An arginine near the N terminus of the target, the bacterial enamine deaminase RidA, was the most distinctive residue of the site. It lay on a strand that paired with an 83-residue minibinder, whose aromatic, aliphatic and acidic side chains gathered around it. All structures and binding effects described here were inferred by computation, and none was measured.

Target sequence: MIHQPGGRHIIPTIQFSSPQALPPTANYSHLAVVPEGARTIYISGQVPLDVNGVLIGKGDFEAQAVKVFENLEIALKEVGAGFGDLVKIGLYVTDMANLATLRRVRDQFIRVQSPPTSTLVQVAAFFSPDILFEMDAIAAVED

Starting binder sequence: EIRRNPEKGWVISRQVDEKGEIWVVMKLRDQRTGQSLTVSLNPKYYSESVIKQAEELVMGFPADPNETIQDLIEKIEDVLDNN

Folding the sequences together gives this model.
């Protein structure tokens, strides 16, 4: 964060940047800086299950991704946050063939000018072979 | 006194910090994205006219569909730096 002249504080809640010396991004930021005083929210990996533990969208990556983002939204709302408060997301898939679909779903839910930082990786498996997508997140809110 | 516009997502107030300094505090949530900004100006450093110009920029956000929080920051900094 750049310190400012006396008598002013101009502070976005989360300060995103993507230095030109780093590779191009696909609707994510390379860096996020959260100023002192914000409350940090850690969100466990969300899976495409409903409240009864039933898988939504078996065999259907897009349906699973939508359910996961809906579950993330539920978690965010519990603490008075929304997708605009995201600092970092972790995106985990079992098949990178679904990357274009995942990015489309992500962009439908996370509609911001300065998107969160992101890690997207292929993993060998989840706790059930029918699960195709999981995501976790970190958010920051000012009270 | 607090002024607010929930539809545009801004709140403007005068607040006293823990050291007793008075600040004009402008909070803005971009209703399109959910991302937010806080602008605090100390009347000892900026005239009433300059502070009013900053308030008008916040109250008019977004000035067009493509204006971002970063664009607003730059506009406010220009007002503060040139007055």
């Amino acid at each position: 964060m750049i310190h400012q002249p006396g008598g002013r504080h101009i502070i976005p809640t989360i300060q995103f940047s993507s230095p030109q010396a780093l590779p191009p991004t696909a609707n994510y930021s390379h860096l996020a800086v959260v100023p002192e005083g914000a409350r940090t929210i850690y969100i466990s990996g969300q899976v495409p299950l409903d409240v009864n533990g039933v898988l939504i969208g078996k065999g259907d990556f897009e349906a699973q991704a939508v359910k996961v983002f809906e579950n993330l939204e539920i978690a965010l709302k519990e603490v008075g946050a929304g997708f605009g408060d995201l600092v970092k997301i972790g995106l985990y898939v079992t098949d990178m063939a679904n990357l274009a679909t995942l990015r489309r779903v992500r962009d439908q839910f996370i509609r911001v000018q300065s998107p969160p930082t992101s890690t997207l990786v292929q993993v060998a498996a989840f706790f059930s072979p029918d699960i195709l997508f999981e995501m976790d997140a970190i958010a920051a809110v000012e009270d | 006194e607090i002024r607010r516009n929930p539809e545009k997502g801004w709140v403007i107030s005068r607040q006293v910090d823990e050291k007793g300094e008075i600040w004009v505090v402008m909070k803005l949530r971009d209703q399109r994205t959910g991302q937010s900004l806080t602008v605090s100006l100390n009347p000892k450093y900026y005239s009433e006219s300059v502070i009013k110009q900053a308030e008008e920029l916040v109250m008019g956000f977004p000035a067009d569909p493509n204006e971002t929080i970063q664009d607003l920051i730059e506009k406010i900094e220009d007002v503060l730096d040139n007055n």

The binder's fourth strand and the loop after it made backbone hydrogen bonds with target Gly7, His9, Ile11 and Thr13. Its second helix covered target Arg8, Ile10 and Pro12, while residues near the start of the fourth strand reached target Gly84, Asp85 and the loop from Val112 to Ser114. Each design was made from, and compared with, the best so far, termed the reference.

The combination of W23F, R32E and L80H was predicted to impair binding severely. In the reference, binder Trp23 lay against target Gly7, Arg8 and His9, Leu80 against Arg8, and Arg32 only grazed Arg111. The design could not be placed reliably, although poorer packing around target Arg8 was a plausible cause.

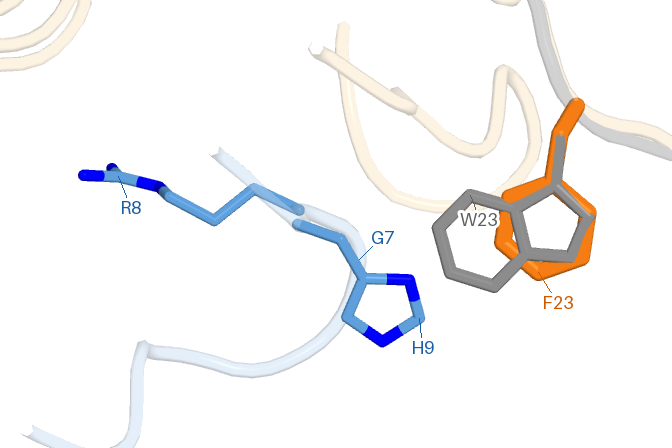
W23F overlaid on the reference pose, with the old side chain gray, the new one orange and target Gly7, Arg8 and His9 blue. The close-ups each come from a single predicted structure, whose polar contacts are dashed; the discussion ignores those that don't recur across predictions.

R29A alone weakened the modelled interaction. Arg29, on the binder's third strand, had formed a salt bridge with target Asp85. No dependable complex emerged, but alanine has neither the reach nor the charge for that pairing, which suggested that the bridge mattered.

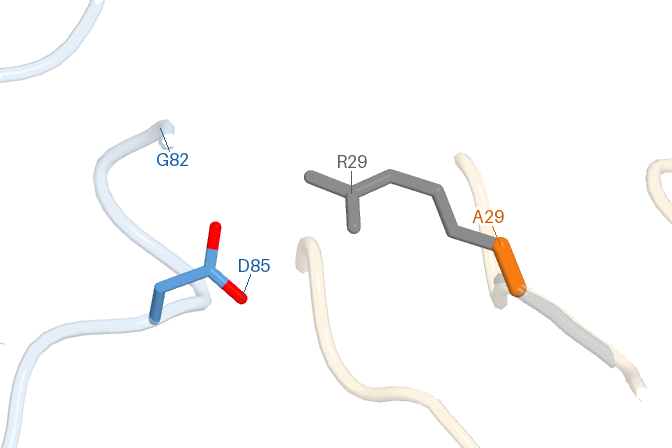
R29A on the reference pose, beside target Gly82 and Asp85.

A design with Q35A, Y45H and Y46R was far inferior by the score. Binder Gln35 had hydrogen-bonded to the backbone of target Ser114, and the two loop tyrosines had covered target Gly6 to Arg8. The new arrangement was uncertain. Alanine could not keep the hydrogen bond, and an arginine at 46 may have repelled target Arg8.

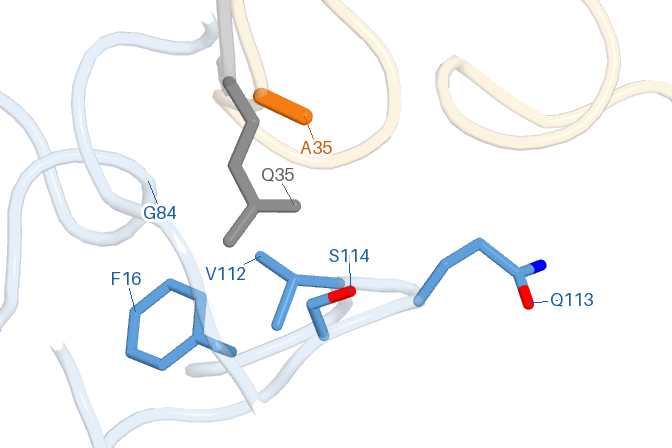
Q35A on the reference pose, with target Gly84, Val112, Gln113 and Ser114.

E77P left predicted binding essentially unchanged and was not retained. Glu77, in the binder's second helix, had only brushed target Arg8 and Ile10, whereas the proline and neighbouring Ile76 both settled against Ile10. The added nonpolar contact may have been offset by the strain that proline places on a helix.

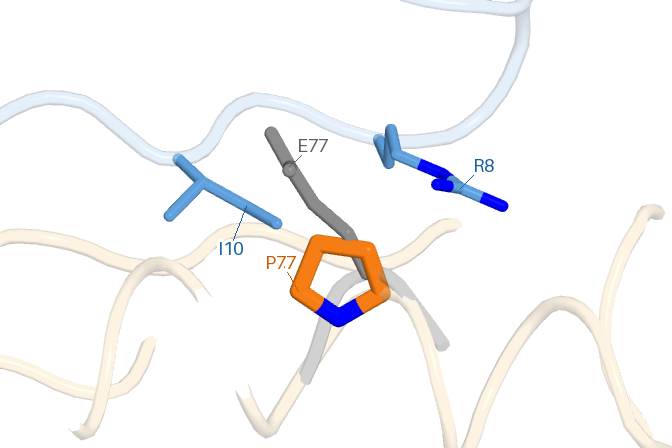
E77P next to target Arg8 and Ile10.

Together, L37Y, N42Y and I73S were predicted to weaken binding. Binder Leu37 and Ile73 had shared the nonpolar surface of target Ile10 and Pro12, and Asn42 had met Gly7. No trustworthy pose resulted, so crowding by tyrosine and loss of packing with serine remained only possibilities.

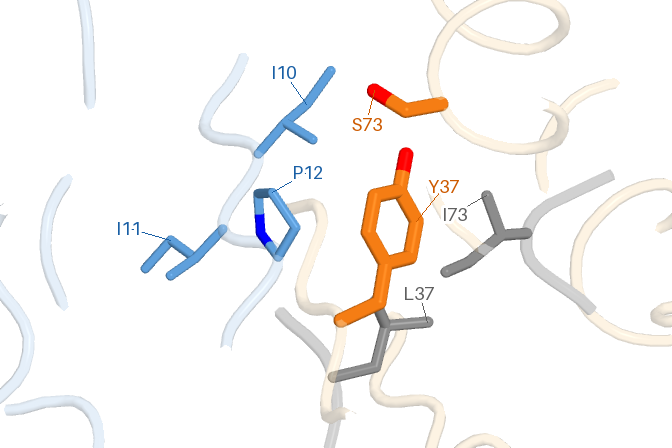
L37Y and I73S with target Ile10, Ile11 and Pro12.

The modelled interaction got weaker with R29L, Q35I and Y46F. These substitutions removed the polar groups that had bonded to target Asp85, Ser114 and Arg8, respectively. The design's position was unresolved, but nonpolar bulk appeared to be a poor exchange for this set of bonds.

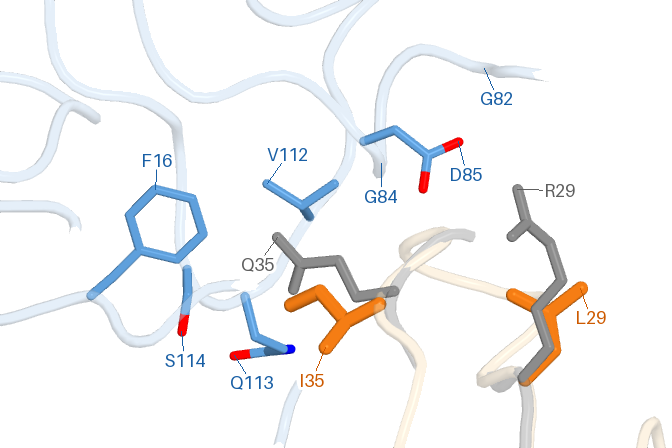
Q35I and R29L on the reference pose, near target Gly84, Asp85, Val112 and Ser114.

L41E, Y46K and D81S produced a large drop in predicted binding. All three original residues had engaged target Arg8: Leu41 by packing, Tyr46 by packing and a hydrogen bond, and Asp81 by a salt bridge. No reliable pose was found, and the new glutamate apparently could not compensate for dismantling this enclosure.

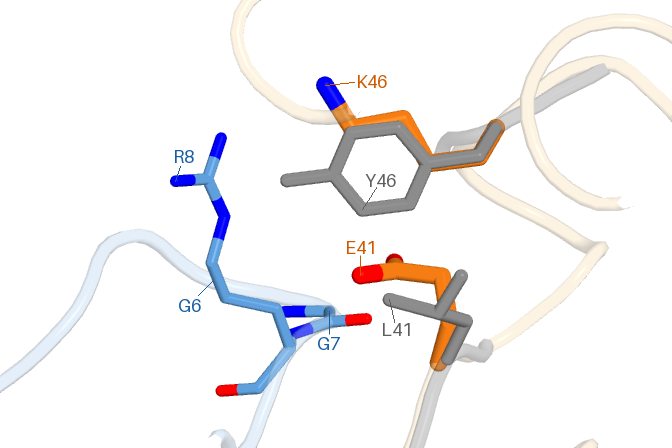
Y46K and L41E on the reference pose, with target Gly6, Gly7 and Arg8.

The single substitution I73L was inferior by the score. Binder Ile73 had rested on target Ile10 and Pro12, and the leucine design could not be positioned with confidence. Because the two side chains match in size and hydrophobicity, shape seemed the likelier explanation.

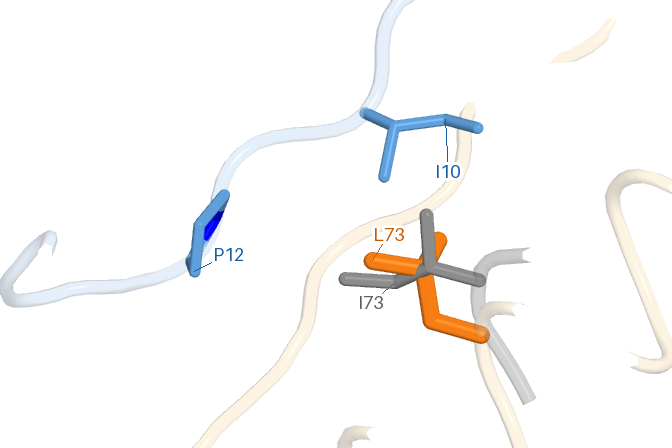
I73L beside target Ile10 and Pro12.

Q35Y, S36H and I73M were jointly predicted to impair binding. Binder Gln35 had fitted against target Gly84 and Val112, Ser36 had paired through its backbone with Thr13, and Ile73 had covered Ile10 and Pro12. A ring at 35 may have fitted poorly, but the complex was uncertain and the effects were inseparable.

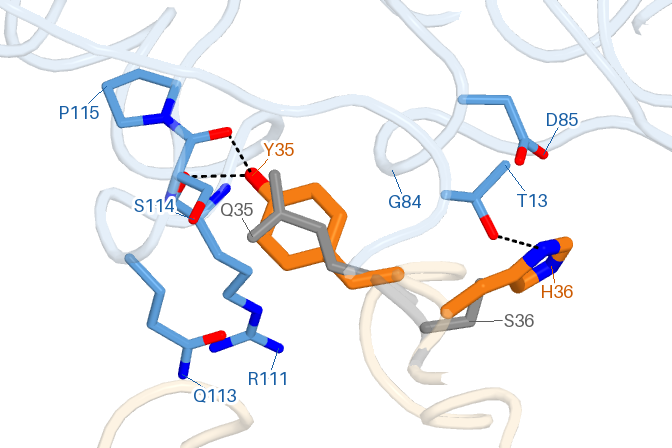
Q35Y and S36H with target Thr13, Gly84, Gln113 and Ser114.

With G34Q, Q35E and E77P, the modelled interaction got much stronger, and this design became the reference. Binder Gly34 had scarcely reached target Gly84 and Asp85, whereas Gln34 lay against Gly82. Glu35 hydrogen-bonded to the backbone of target Gln113 as well as Ser114, consistent with a carboxylate's ability to accept bonds from successive backbone amides. Binder Pro77 and Ile76 again met target Ile10, and Thr38 gained a hydrogen bond to target Glu142. Since E77P alone had been neutral, the gain probably required one or both strand substitutions, perhaps in concert with the proline.

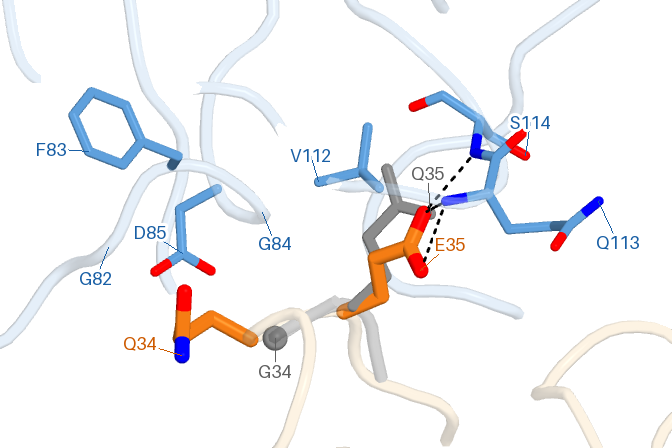
Q35E and G34Q among target Gly82 to Asp85 and Val112 to Ser114.

L80M was predicted to weaken binding relative to this new reference. Binder Leu80 had supported target Arg8, but methionine only skimmed Gly6. The arginine instead met binder residues 76 to 78, losing its packing with Trp23 and its hydrogen bond with Tyr46, while binder Ile73 lost target Pro12. Leucine therefore seemed to help hold the arginine against the aromatic residues.

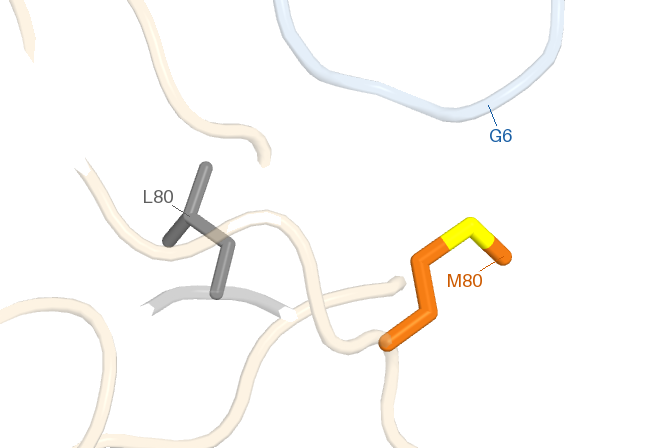
L80M near target Gly6, with the old binder overlaid on the new pose.

The design carrying R29K, Q34G and L41I was inferior by the score. Binder Lys29 preserved the salt bridge with target Asp85, but Gly34 gave up the contact with Gly82, and Ile41 made only glancing contact with Arg8. The lost packing offered a likelier explanation than the exchange of basic residues, though none was tested alone.

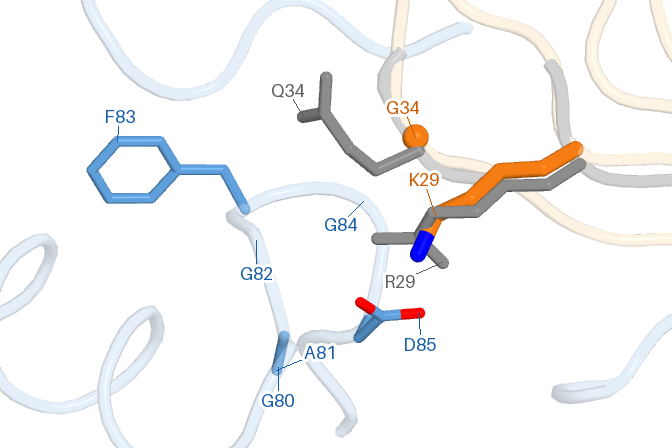
R29K and Q34G alongside target Gly80 to Asp85.

K27V, Q34R and D81F made the modelled interaction far weaker. Binder Lys27 had been marginal to target Glu142 and Asp143, while Gln34 had contacted Gly82 and Asp81 had paired with Arg8. Phenylalanine could not maintain that salt bridge, but without a credible pose its share of the loss was unknown.

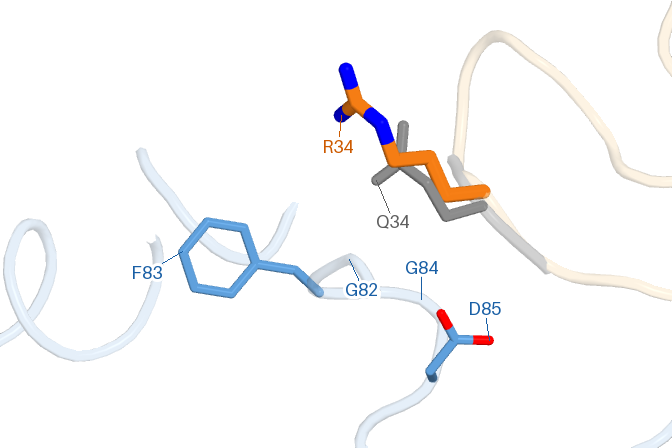
Q34R on the reference pose, with target Gly82 to Asp85.

Y45S, A63S and I73M were predicted to improve binding, and all three were carried forward. Binder Ser45 retained little of the tyrosine's contact with target Gly6 and Gly7. Position 63, in the first helix, had no consistent target contact before or after, and Met73 touched Pro12 where isoleucine had also touched Ile10. These contacts did not explain the gain, although they suggested that the ring at 45 was dispensable.

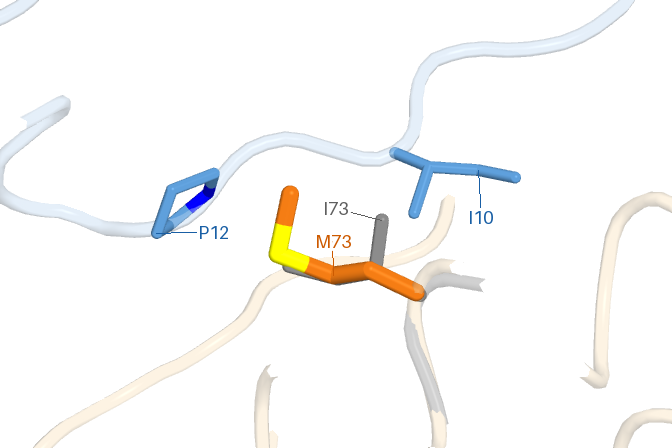
I73M beside target Ile10 and Pro12.

Predicted binding fell sharply with T38V, P77Q and D81P. Valine lacked the hydroxyl through which binder Thr38 had bonded to target Glu142, glutamine replaced the proline lying on target Ile10, and Pro81 removed the charge facing target Arg8. Any of these could have contributed, as the complex was too uncertain to interpret.

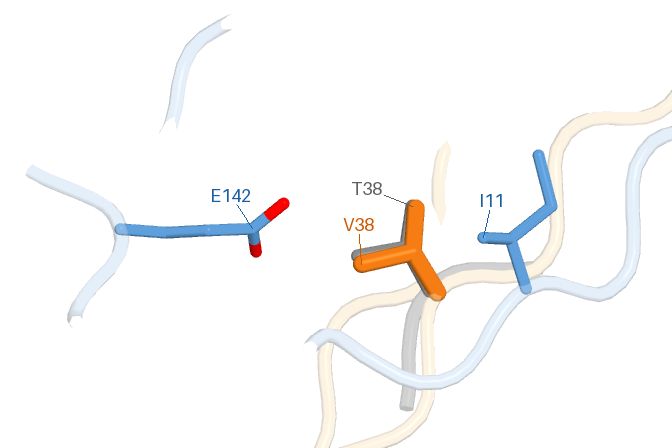
T38V on the reference pose, with target Ile11 and Glu142.

P43V was about level with the reference by the score and was not adopted. Neither residue at this binder loop position made lasting contact with the target. Binder Met73 picked up target Ile10, with no evident benefit.

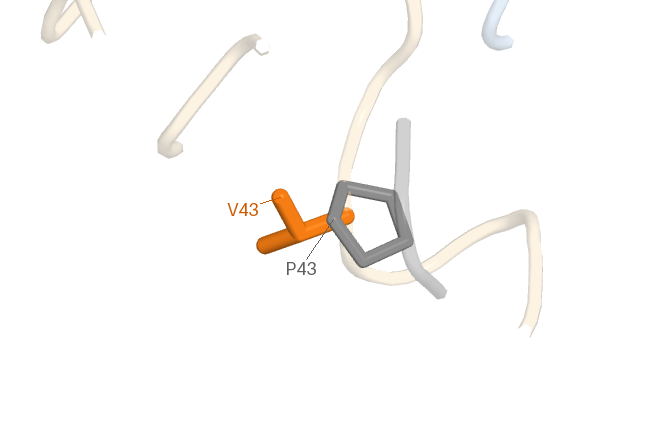
P43V, with no target residue close enough to be drawn.

E35Y, L37E and Q70N were predicted to weaken binding greatly. Binder Glu35 and Gln70 had both engaged target Gln113 and Ser114, and Leu37 had lain across Ile10, Ile11 and Pro12. The design had no well-defined placement. Losing the carboxylate at 35 and introducing one against a nonpolar patch were both likely penalties.

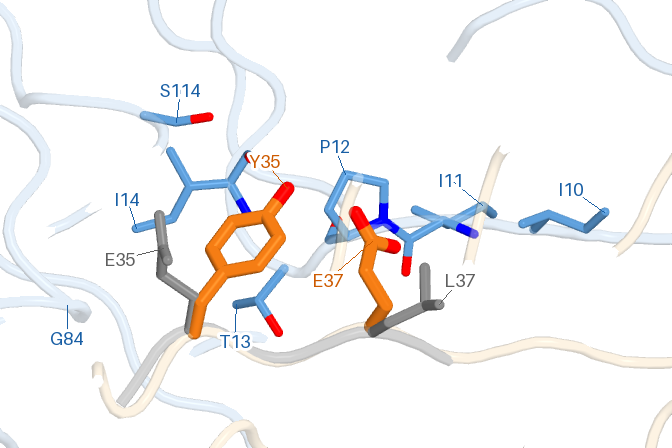
E35Y and L37E on the reference pose, near target Ile10 to Ile14, Gly84 and Ser114.

E35W by itself was far inferior by the score. Binder Glu35 had nestled against target Gly84, Val112 and Gln113 while bonding to the backbone of Gln113 and Ser114. Although no reliable structure was obtained, the bulky indole could not accept those hydrogen bonds and probably fitted the space badly.

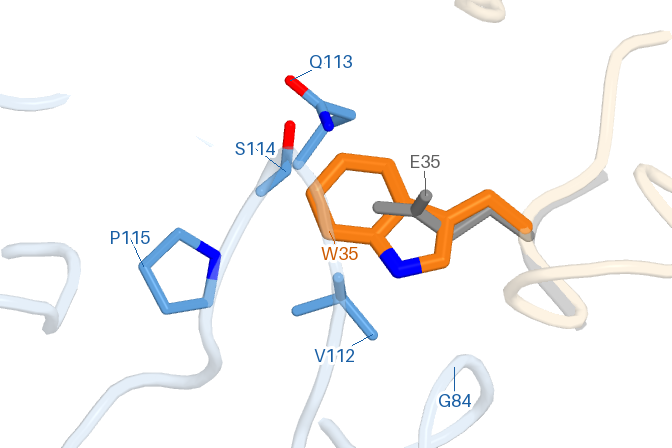
E35W on the reference pose, with target Gly84 and Val112 to Pro115.

P62N was predicted to strengthen binding and was kept. Neither proline nor asparagine at this position in the binder's first helix contacted the target consistently, but binder Gln34 gained a hydrogen bond to the backbone of target Phe83. The effect was presumably indirect, perhaps a small adjustment of the fold once the proline's constraint was lifted.

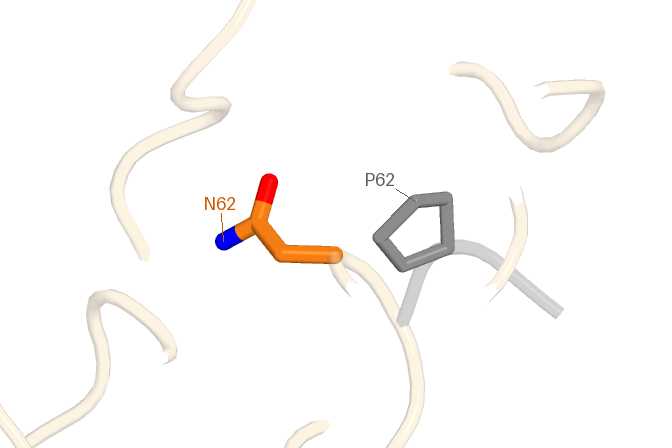
P62N, with no target residue near enough to appear.

This design was the best overall and far superior to the start by the score, with a confidently predicted interface. It carried G34Q, Q35E, Y45S, P62N, A63S, I73M and E77P.

Final binder sequence: EIRRNPEKGWVISRQVDEKGEIWVVMKLRDQRTQESLTVSLNPKSYSESVIKQAEELVMGFNSDPNETIQDLMEKIPDVLDNN

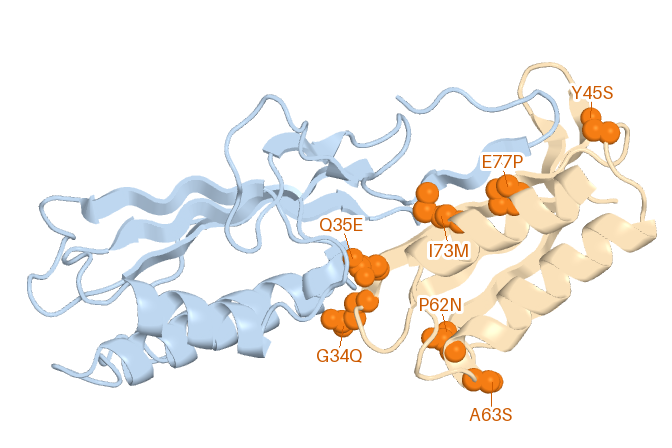
The whole final complex, with the target pale blue, the binder pale orange and side chains that differ from the start as orange spheres.

Overall, the predictions favored a binder that paired its backbone, at positions 36, 38, 40 and 42, with the target's N-terminal strand and enclosed target Arg8. That enclosure used aromatic Trp23 and Tyr46, leucines at 41 and 80, and acidic Asp81. Target Ile10 and Pro12 were best served by nonpolar cover from binder Leu37, Val39, Met73, Ile76 and Pro77. Elsewhere the preferred binder residues were polar: a basic side chain at 29 for target Asp85, glutamine at 34 for Gly82 and Phe83, glutamate at 35 for the backbone of Gln113 and Ser114, and threonine at 38 for Glu142.

Single substitutions argued against alanine at 29, tryptophan at 35, leucine at 73 and methionine at 80, so even conservative exchanges carried a predicted cost. Combined substitutions argued, less directly, against tyrosine at 35, a charged or aromatic residue at 37, and loss of Tyr46 or Asp81 from around the target's arginine.